Edits to a minibinder against SsgA

The target was SsgA, a sporulation and cell division protein from actinomycetes. Its site lay along an exposed beta strand and took in neighbouring loops and helices. The binder was a 63-residue miniprotein that set a strand and a helix against this surface. All structures and effects on binding were computed, and none was measured.

Target sequence: MKLHMPALVGTVQLQVAAEYSTAEPFAVTLTFPTEPVEAEWVLSRELLNEALNTGTAGIGDVRITARGDLVVLALSTPDGKGVAIFRRDALAAFVSLTYLMVPAGAESDVLDWSAAAEMFPGVSFG

Starting binder: MDYYVLTFRRKSEGDVPYYTSRAEHFDADGNLLSKREALGERDLDKALHVAFASLRYLIEKNQ

Predicted structure:
């Protein structure tokens, strides 16, 4: 599933691609259309959902704060820091759609955890 | 020929470990073409899965 939503980065409004796949049931991907190099950011679905339900969530390089009609996504990496501001209703709708695809607690049913030593067999990459 | 780099890191927030990864696609001259960054995850198995899935995605996307 792939949706586009507006985000404010600094003073610039961008169309950010939000993506969810049952192949990565615990994660969502945000793609910011900036610079000559395409950069995709993979976030915990649960962390994003926690911020939407409780007001704030984060671990390490990620802080997500939901206040009023807005969600502030703060990313901090060795390459730099960034803040993107999204509409709360747009992100909440996206996250709700991901839980319709794979319900909370059902993620392991679509992901083979028992094959951790066999996950992505080396022959499957080539 | 182009090549890929996968970087996997164990980091700490206080005494609590978490994991990040970055999959990068370079052309033969070493120019970065695309990347996929996985942000903090506390579960090692989830973090490893995301790291290898990110690498696979870049390989399949750019074939």
């Amino acid at each position: 599933m792939k949706l586009h939503m507006p985000a404010l980065v600094g003073t610039v409004q961008l169309q950010v691609a939000a993506e969810y796949s049952t192949a990565e049931p615990f994660a969502v991907t945000l793609t910011f259309p900036t610079e000559p190099v395409e950069a995709e950011w993979v976030l915990s679905r649960e962390l994003l959902n926690e911020a939407l339900n409780t007001g704030t969530a984060g671990i390490g390089d990620v802080r997500i704060t939901a206040r009023g009609d807005l969600v502030v996504l703060a990313l901090s990496t060795p390459d730099g820091k960034g803040v993107a501001i999204f509409r709360r209703d747009a992100l909440a709708a996206f996250v709700s759609l991901t839980y319709l695809m794979v319900p909370a607690g059902a993620e392991s049913d679509v992901l083979d955890w028992s094959a951790a030593a066999e996950m992505f067999p080396g022959v499957s990459f080539g | 020929m182009d090549y890929y780099v996968l970087t996997f890191r164990r980091k700490s927030e206080g005494d609590v470990p978490y994991y990040t990864s970055r999959a990068e696609h370079f052309d033969a001259d070493g120019n970065l073409l695309s990347k996929r960054e996985a942000l903090g995850e506390r579960d090692l198995d989830k973090a490893l899965h995301v790291a290898f899935a990110s690498l696979r995605y870049l390989i399949e996307k750019n074939q």

Each variant was made from, and compared with, the working design, meaning the best one up to that point.

The first variant carried E37L. Binder Glu37, in the third strand, made backbone hydrogen bonds with target Glu40 and Val42, leaned on Trp41 and lay near the like-charged Asp79. No net effect on predicted binding followed. Leucine kept the backbone bonds and the Trp41 contact, so removing the nearby charge apparently counted for little.

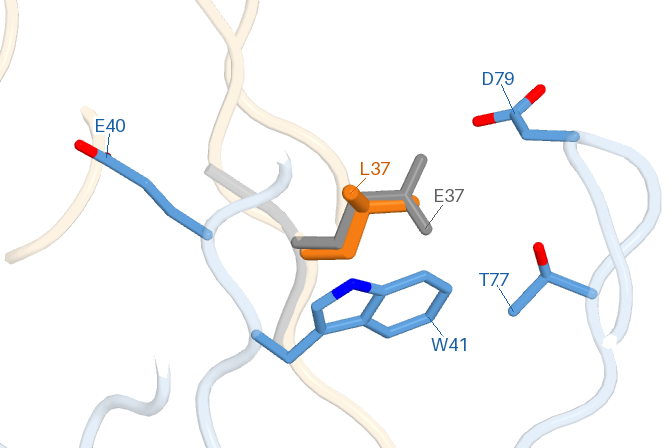
E37L with target Glu40, Trp41, Thr77 and Asp79, showing the old side chain in gray, the new in orange and the target residues in blue. Only one of the repeated predictions is pictured each time, with dashes for its possible hydrogen bonds; the description keeps to bonds found in a majority of the models.

D45F replaced an aspartate in the binder's helix that rested against target Trp113. The edit left modelled binding basically where it was. Phenylalanine only grazed Trp113, which suggested that the two rings never formed a useful pair.

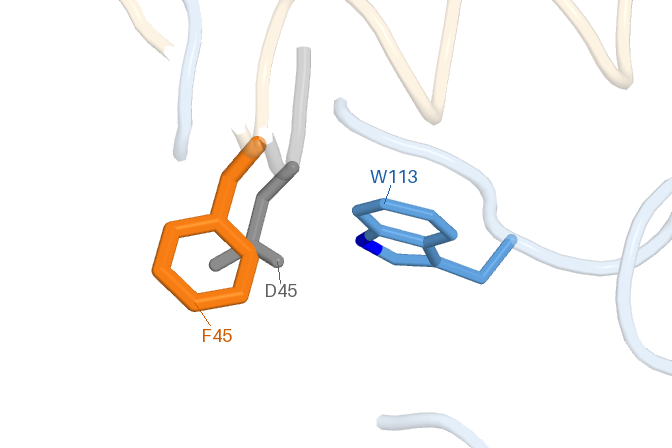
D45F beside target Trp113.

G40I altered a binder loop glycine that lightly touched target Ile59 and Val62. Owing to this edit, the predicted complex weakened. The binder could not be placed reliably; perhaps the loop needed glycine's flexibility or had no room for a branched side chain.

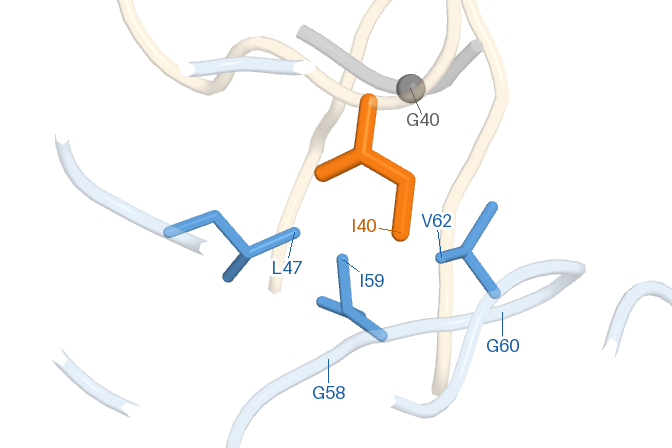
G40I among target Leu47, Gly58, Ile59, Gly60 and Val62.

S34T changed a third-strand serine that just brushed target Val37. With threonine installed, the variant was computed to be an equivalent binder. It made only glancing contact with target Val37 and Glu40, as might be expected at the rim of the interface.

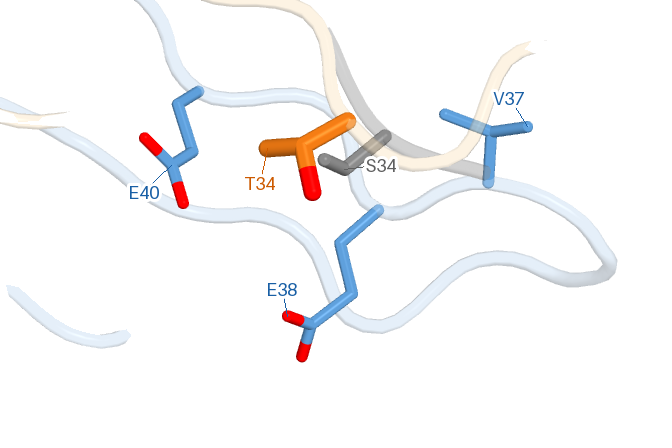
S34T near target Val37, Glu38 and Glu40.

R36N removed a third-strand arginine that formed salt bridges with target Glu24 and Glu40, hydrogen-bonded to Thr29 and lay against Val42. What followed was an impairment of predicted binding, with no dependable model of the complex. Asparagine, short and neutral, probably could not replace arginine's reach or charge at this acidic patch.

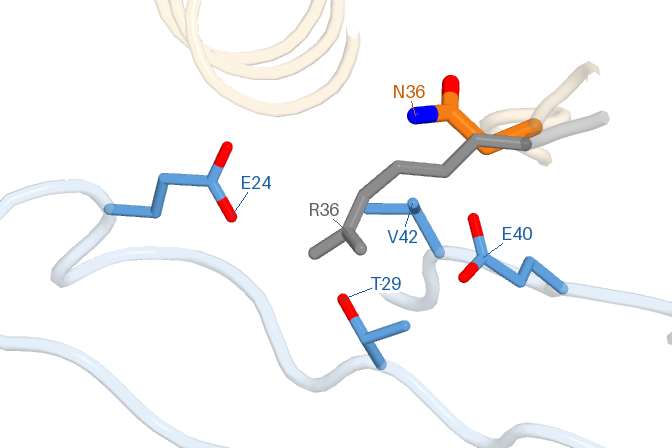
R36N with target Glu24, Thr29, Glu40 and Val42.

L32V, H49F and S54F came together. Binder loop residue Leu32 had touched target Val37, while in the helix His49 met target Leu111 and Ser54 skimmed target Glu24 and Val42. The set pushed computed binding sharply downward. No trustworthy placement emerged, so the contacts could not show which edit was responsible.

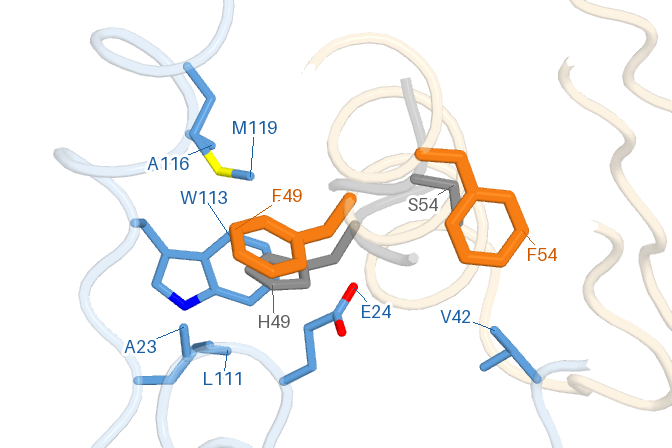
H49F and S54F amid target residues including Glu24, Val42, Leu111 and Trp113.

E41F replaced a binder loop glutamate that scarcely reached target Ser44 and Ile59. Owing to the edit, the modelled complex strengthened greatly, and this variant became the working design. The ring settled against target Ala27, Val42, Leu43 and Ser44, probably covering a largely nonpolar patch that a carboxylate suited poorly. Elsewhere, binder Val16 gained contact with target Ile59 and binder Arg42 formed a salt bridge with target Glu50, although binder Tyr18 lost its hydrogen bond to target Asp61.

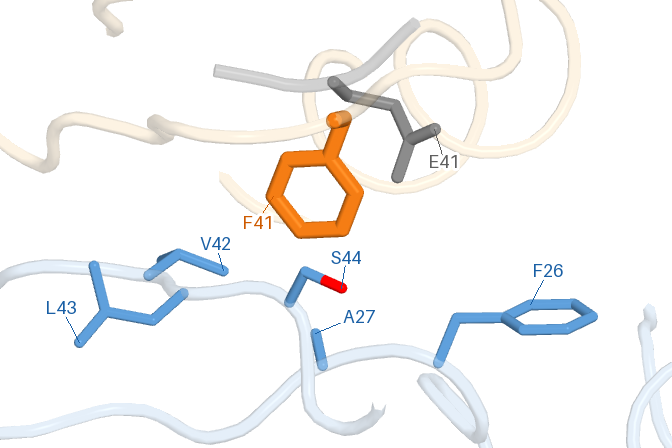
E41F with target Phe26, Ala27, Val42, Leu43 and Ser44.

F41I exchanged that ring, seated on target Ala27 and Val42 through Ser44, for a branched side chain. With isoleucine in place, the variant was predicted to be an inferior binder. Ile41 held no lasting contact with the target. Hydrophobicity alone thus seemed insufficient, and the ring's length or flat face likely mattered.

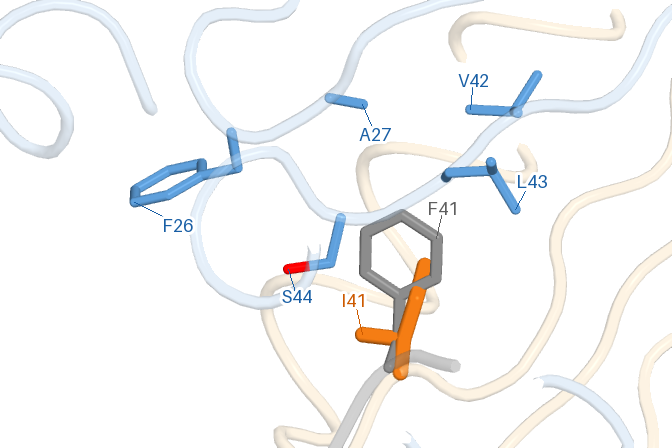
F41I with target Phe26, Ala27, Val42, Leu43 and Ser44.

The binder was next changed by F52I, at a helix position touching target Ala116, Phe120 and Phe125. An enhancement of computed binding followed, and the edit joined E41F in the working design. Isoleucine kept target Ala116 and Phe120 and traded Phe125 for Met119. Binder Leu44 now reached target Val123, and binder Asp45 met target Trp113 and Phe125, so the smaller side chain may have let this hydrophobic region fit more closely around the helix.

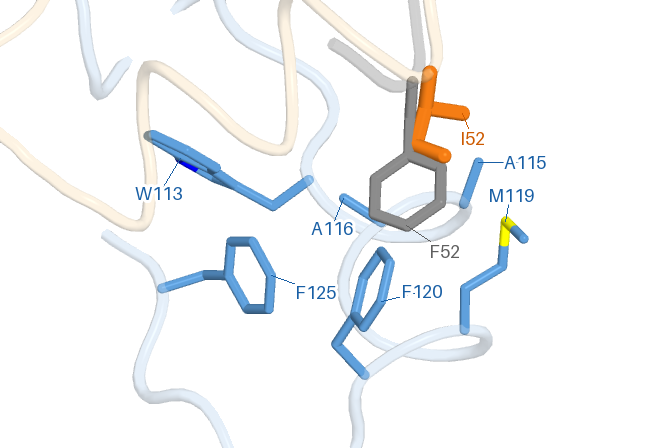
F52I among target residues including Ala116, Met119, Phe120 and Phe125.

R36A, S54V and Y57L were combined. Binder Arg36 had bonded to target Thr29 and Glu40, while helix residues Ser54 and Tyr57 grazed target Val42 and Glu40, respectively. Together the edits moved predicted binding downward. Ala36 lost both polar bonds and Leu57 had no stable partner, though Val54 rested on target Val42. Losing the arginine was a plausible cause, given R36N, but was not isolated here.

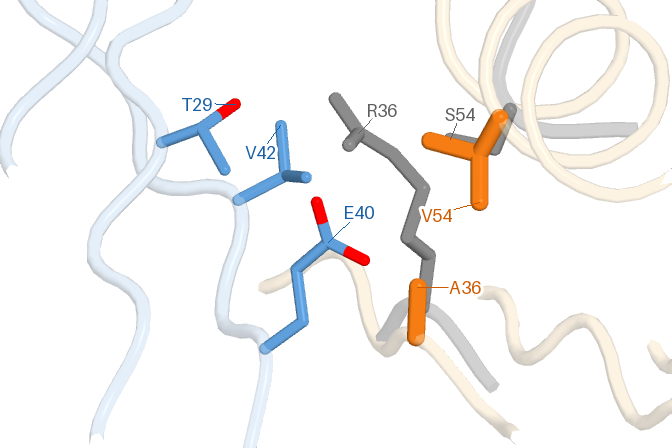
R36A and S54V with target Thr29, Glu40 and Val42.

E13D shortened a first-strand glutamate that touched target Ile59 and hydrogen-bonded to the backbone of Gly60. After the edit, the modelled complex stayed about as strong as before. Aspartate preserved both interactions and also lay against Gly60, so either length of acid seemed to serve. The working design kept glutamate.

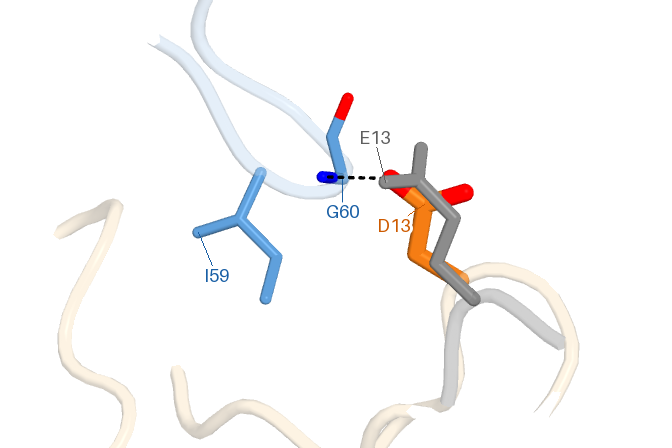
E13D beside target Ile59 and Gly60.

L39A trimmed a third-strand leucine that nestled among target Trp41, Asp61, Val62 and Leu75 and paired with the backbone of Val42. With alanine installed, the variant was an equivalent binder by prediction, and it was not carried forward. Only the Trp41 contact and the backbone bond remained, suggesting that the rest of the leucine was dispensable.

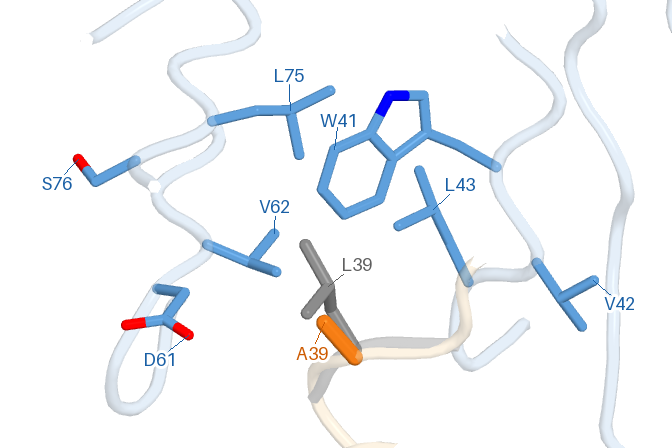
L39A among target residues including Trp41, Val42, Asp61, Val62 and Leu75.

Another variant carried L39N, F41V and K46Y. Binder Leu39 had the contacts just described, Phe41 covered the patch around target Ala27, and helix residue Lys46 leaned on target Phe26. What followed was a large impairment of computed binding, and the binder's placement was uncertain. Valine may have fallen short at position 41 as isoleucine had, but the other edits could also have contributed.

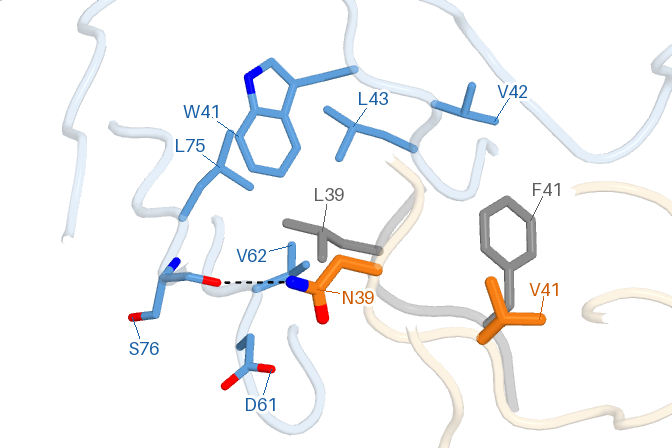
L39N and F41V with target residues including Trp41, Val42, Leu43 and Val62.

K11I, R22E and F41R were made together. Binder Lys11 and Arg22, in the first two strands, had formed salt bridges with target Asp61 and Asp79, respectively, and Phe41 sat on its patch. The combination drove predicted binding far downward. Both bridges vanished, while Arg41 touched target Ser44 and hydrogen-bonded to the backbone of Phe26. That bond apparently could not offset the combined loss of ring packing and charge pairs.

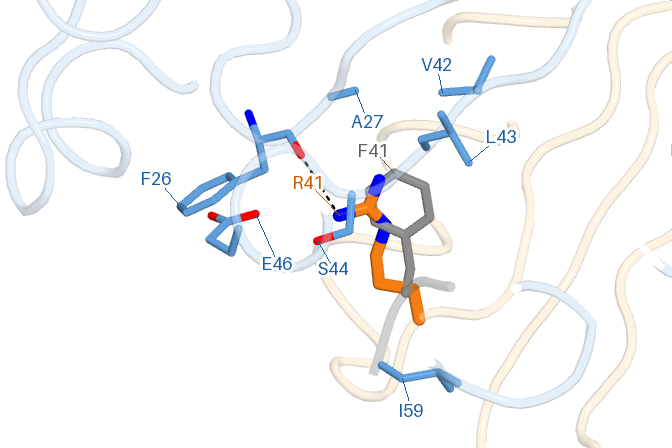
F41R with target residues including Phe26, Ala27, Val42 and Ser44.

S12E, H25F and F41E altered two binder strand residues with no regular target contact, along with the ring lying on target Ala27 and Val42 through Ser44. Owing to these edits, the computed complex weakened greatly. Glu12 and Phe25 found no partners, and Glu41 again only brushed target Ser44 and Ile59. Undoing E41F was the likeliest explanation.

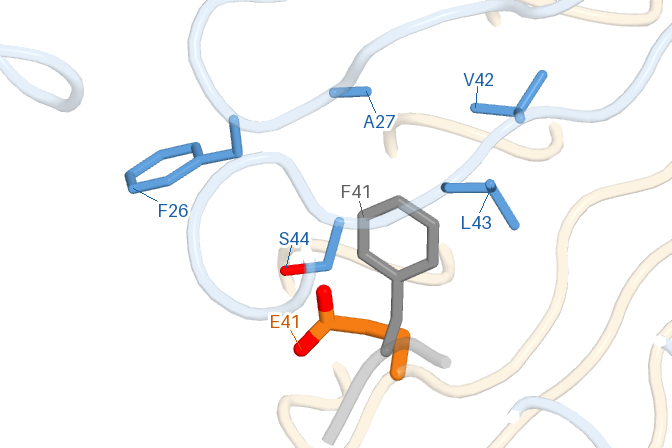
F41E with target Phe26, Ala27, Val42, Leu43 and Ser44.

E37R, L39A and K46V were also combined. Binder Glu37 had lain on target Trp41 near Asp79, binder Leu39 had reached target Trp41, Asp61, Val62 and Leu75, and binder Lys46 had touched target Phe26. With all three installed, the variant was predicted to be a superior binder and became the working design. Arg37 and Ala39 kept the backbone pairing and their contact with target Trp41, Arg37 added target Thr77, and Val46 still met target Phe26. Binder His49 gained target Ala116, while binder Lys35 lost its salt bridge to target Asp79. A long, positive side chain may have suited the acidic surroundings of position 37, but its share could not be separated from that of K46V or of the combination with L39A, which had been neutral alone.

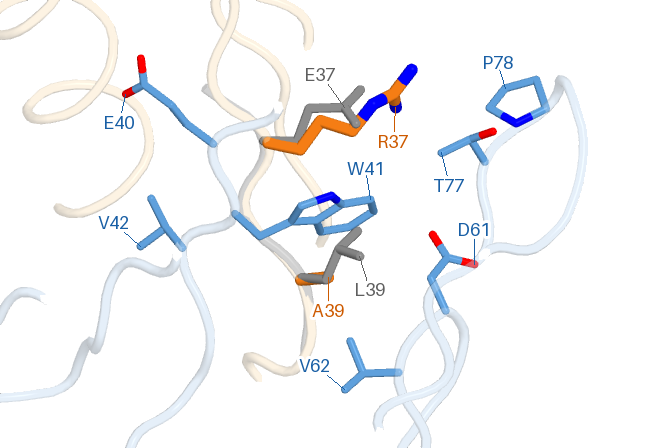
L39A and E37R with target residues including Glu40, Trp41, Val42, Val62 and Thr77.

That variant was the best overall, carrying E37R, L39A, E41F, K46V and F52I. It was predicted to bind far better than the starting binder, and its interface was modelled with confidence.

Final binder: MDYYVLTFRRKSEGDVPYYTSRAEHFDADGNLLSKRRAAGFRDLDVALHVAIASLRYLIEKNQ

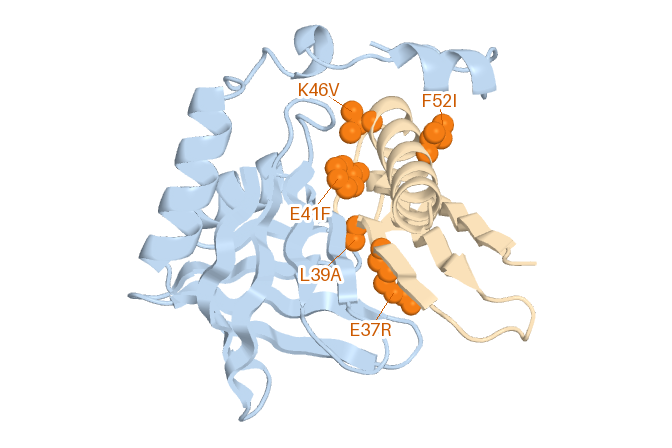
The whole final complex, with the target in pale blue, the binder in pale orange and the side chains that differ from the start as orange spheres.

Overall, the predictions favored a binder strand whose backbone paired with target Glu40 and Val42 through positions 37 and 39, flanked by Arg36 at the acidic patch and Phe41 on the surface around target Ala27. Phe41 gave the largest gain from a single edit. Alanine sufficed at 39, while Arg37 and Val46 were favored as part of a set. On the binder's helix, isoleucine was preferred to phenylalanine at 52, facing target Ala116, Met119 and Phe120. Binder Leu44, Leu48 and His49 extended that contact, and binder Lys11, Glu13, Val16 and Tyr18 held the target stretch from Ile59 to Asp61, though the side-chain needs of these positions were mostly untested. The predictions argued against a bulky replacement for binder Gly40, a short neutral residue in place of Arg36, and a charged or beta-branched side chain in place of Phe41.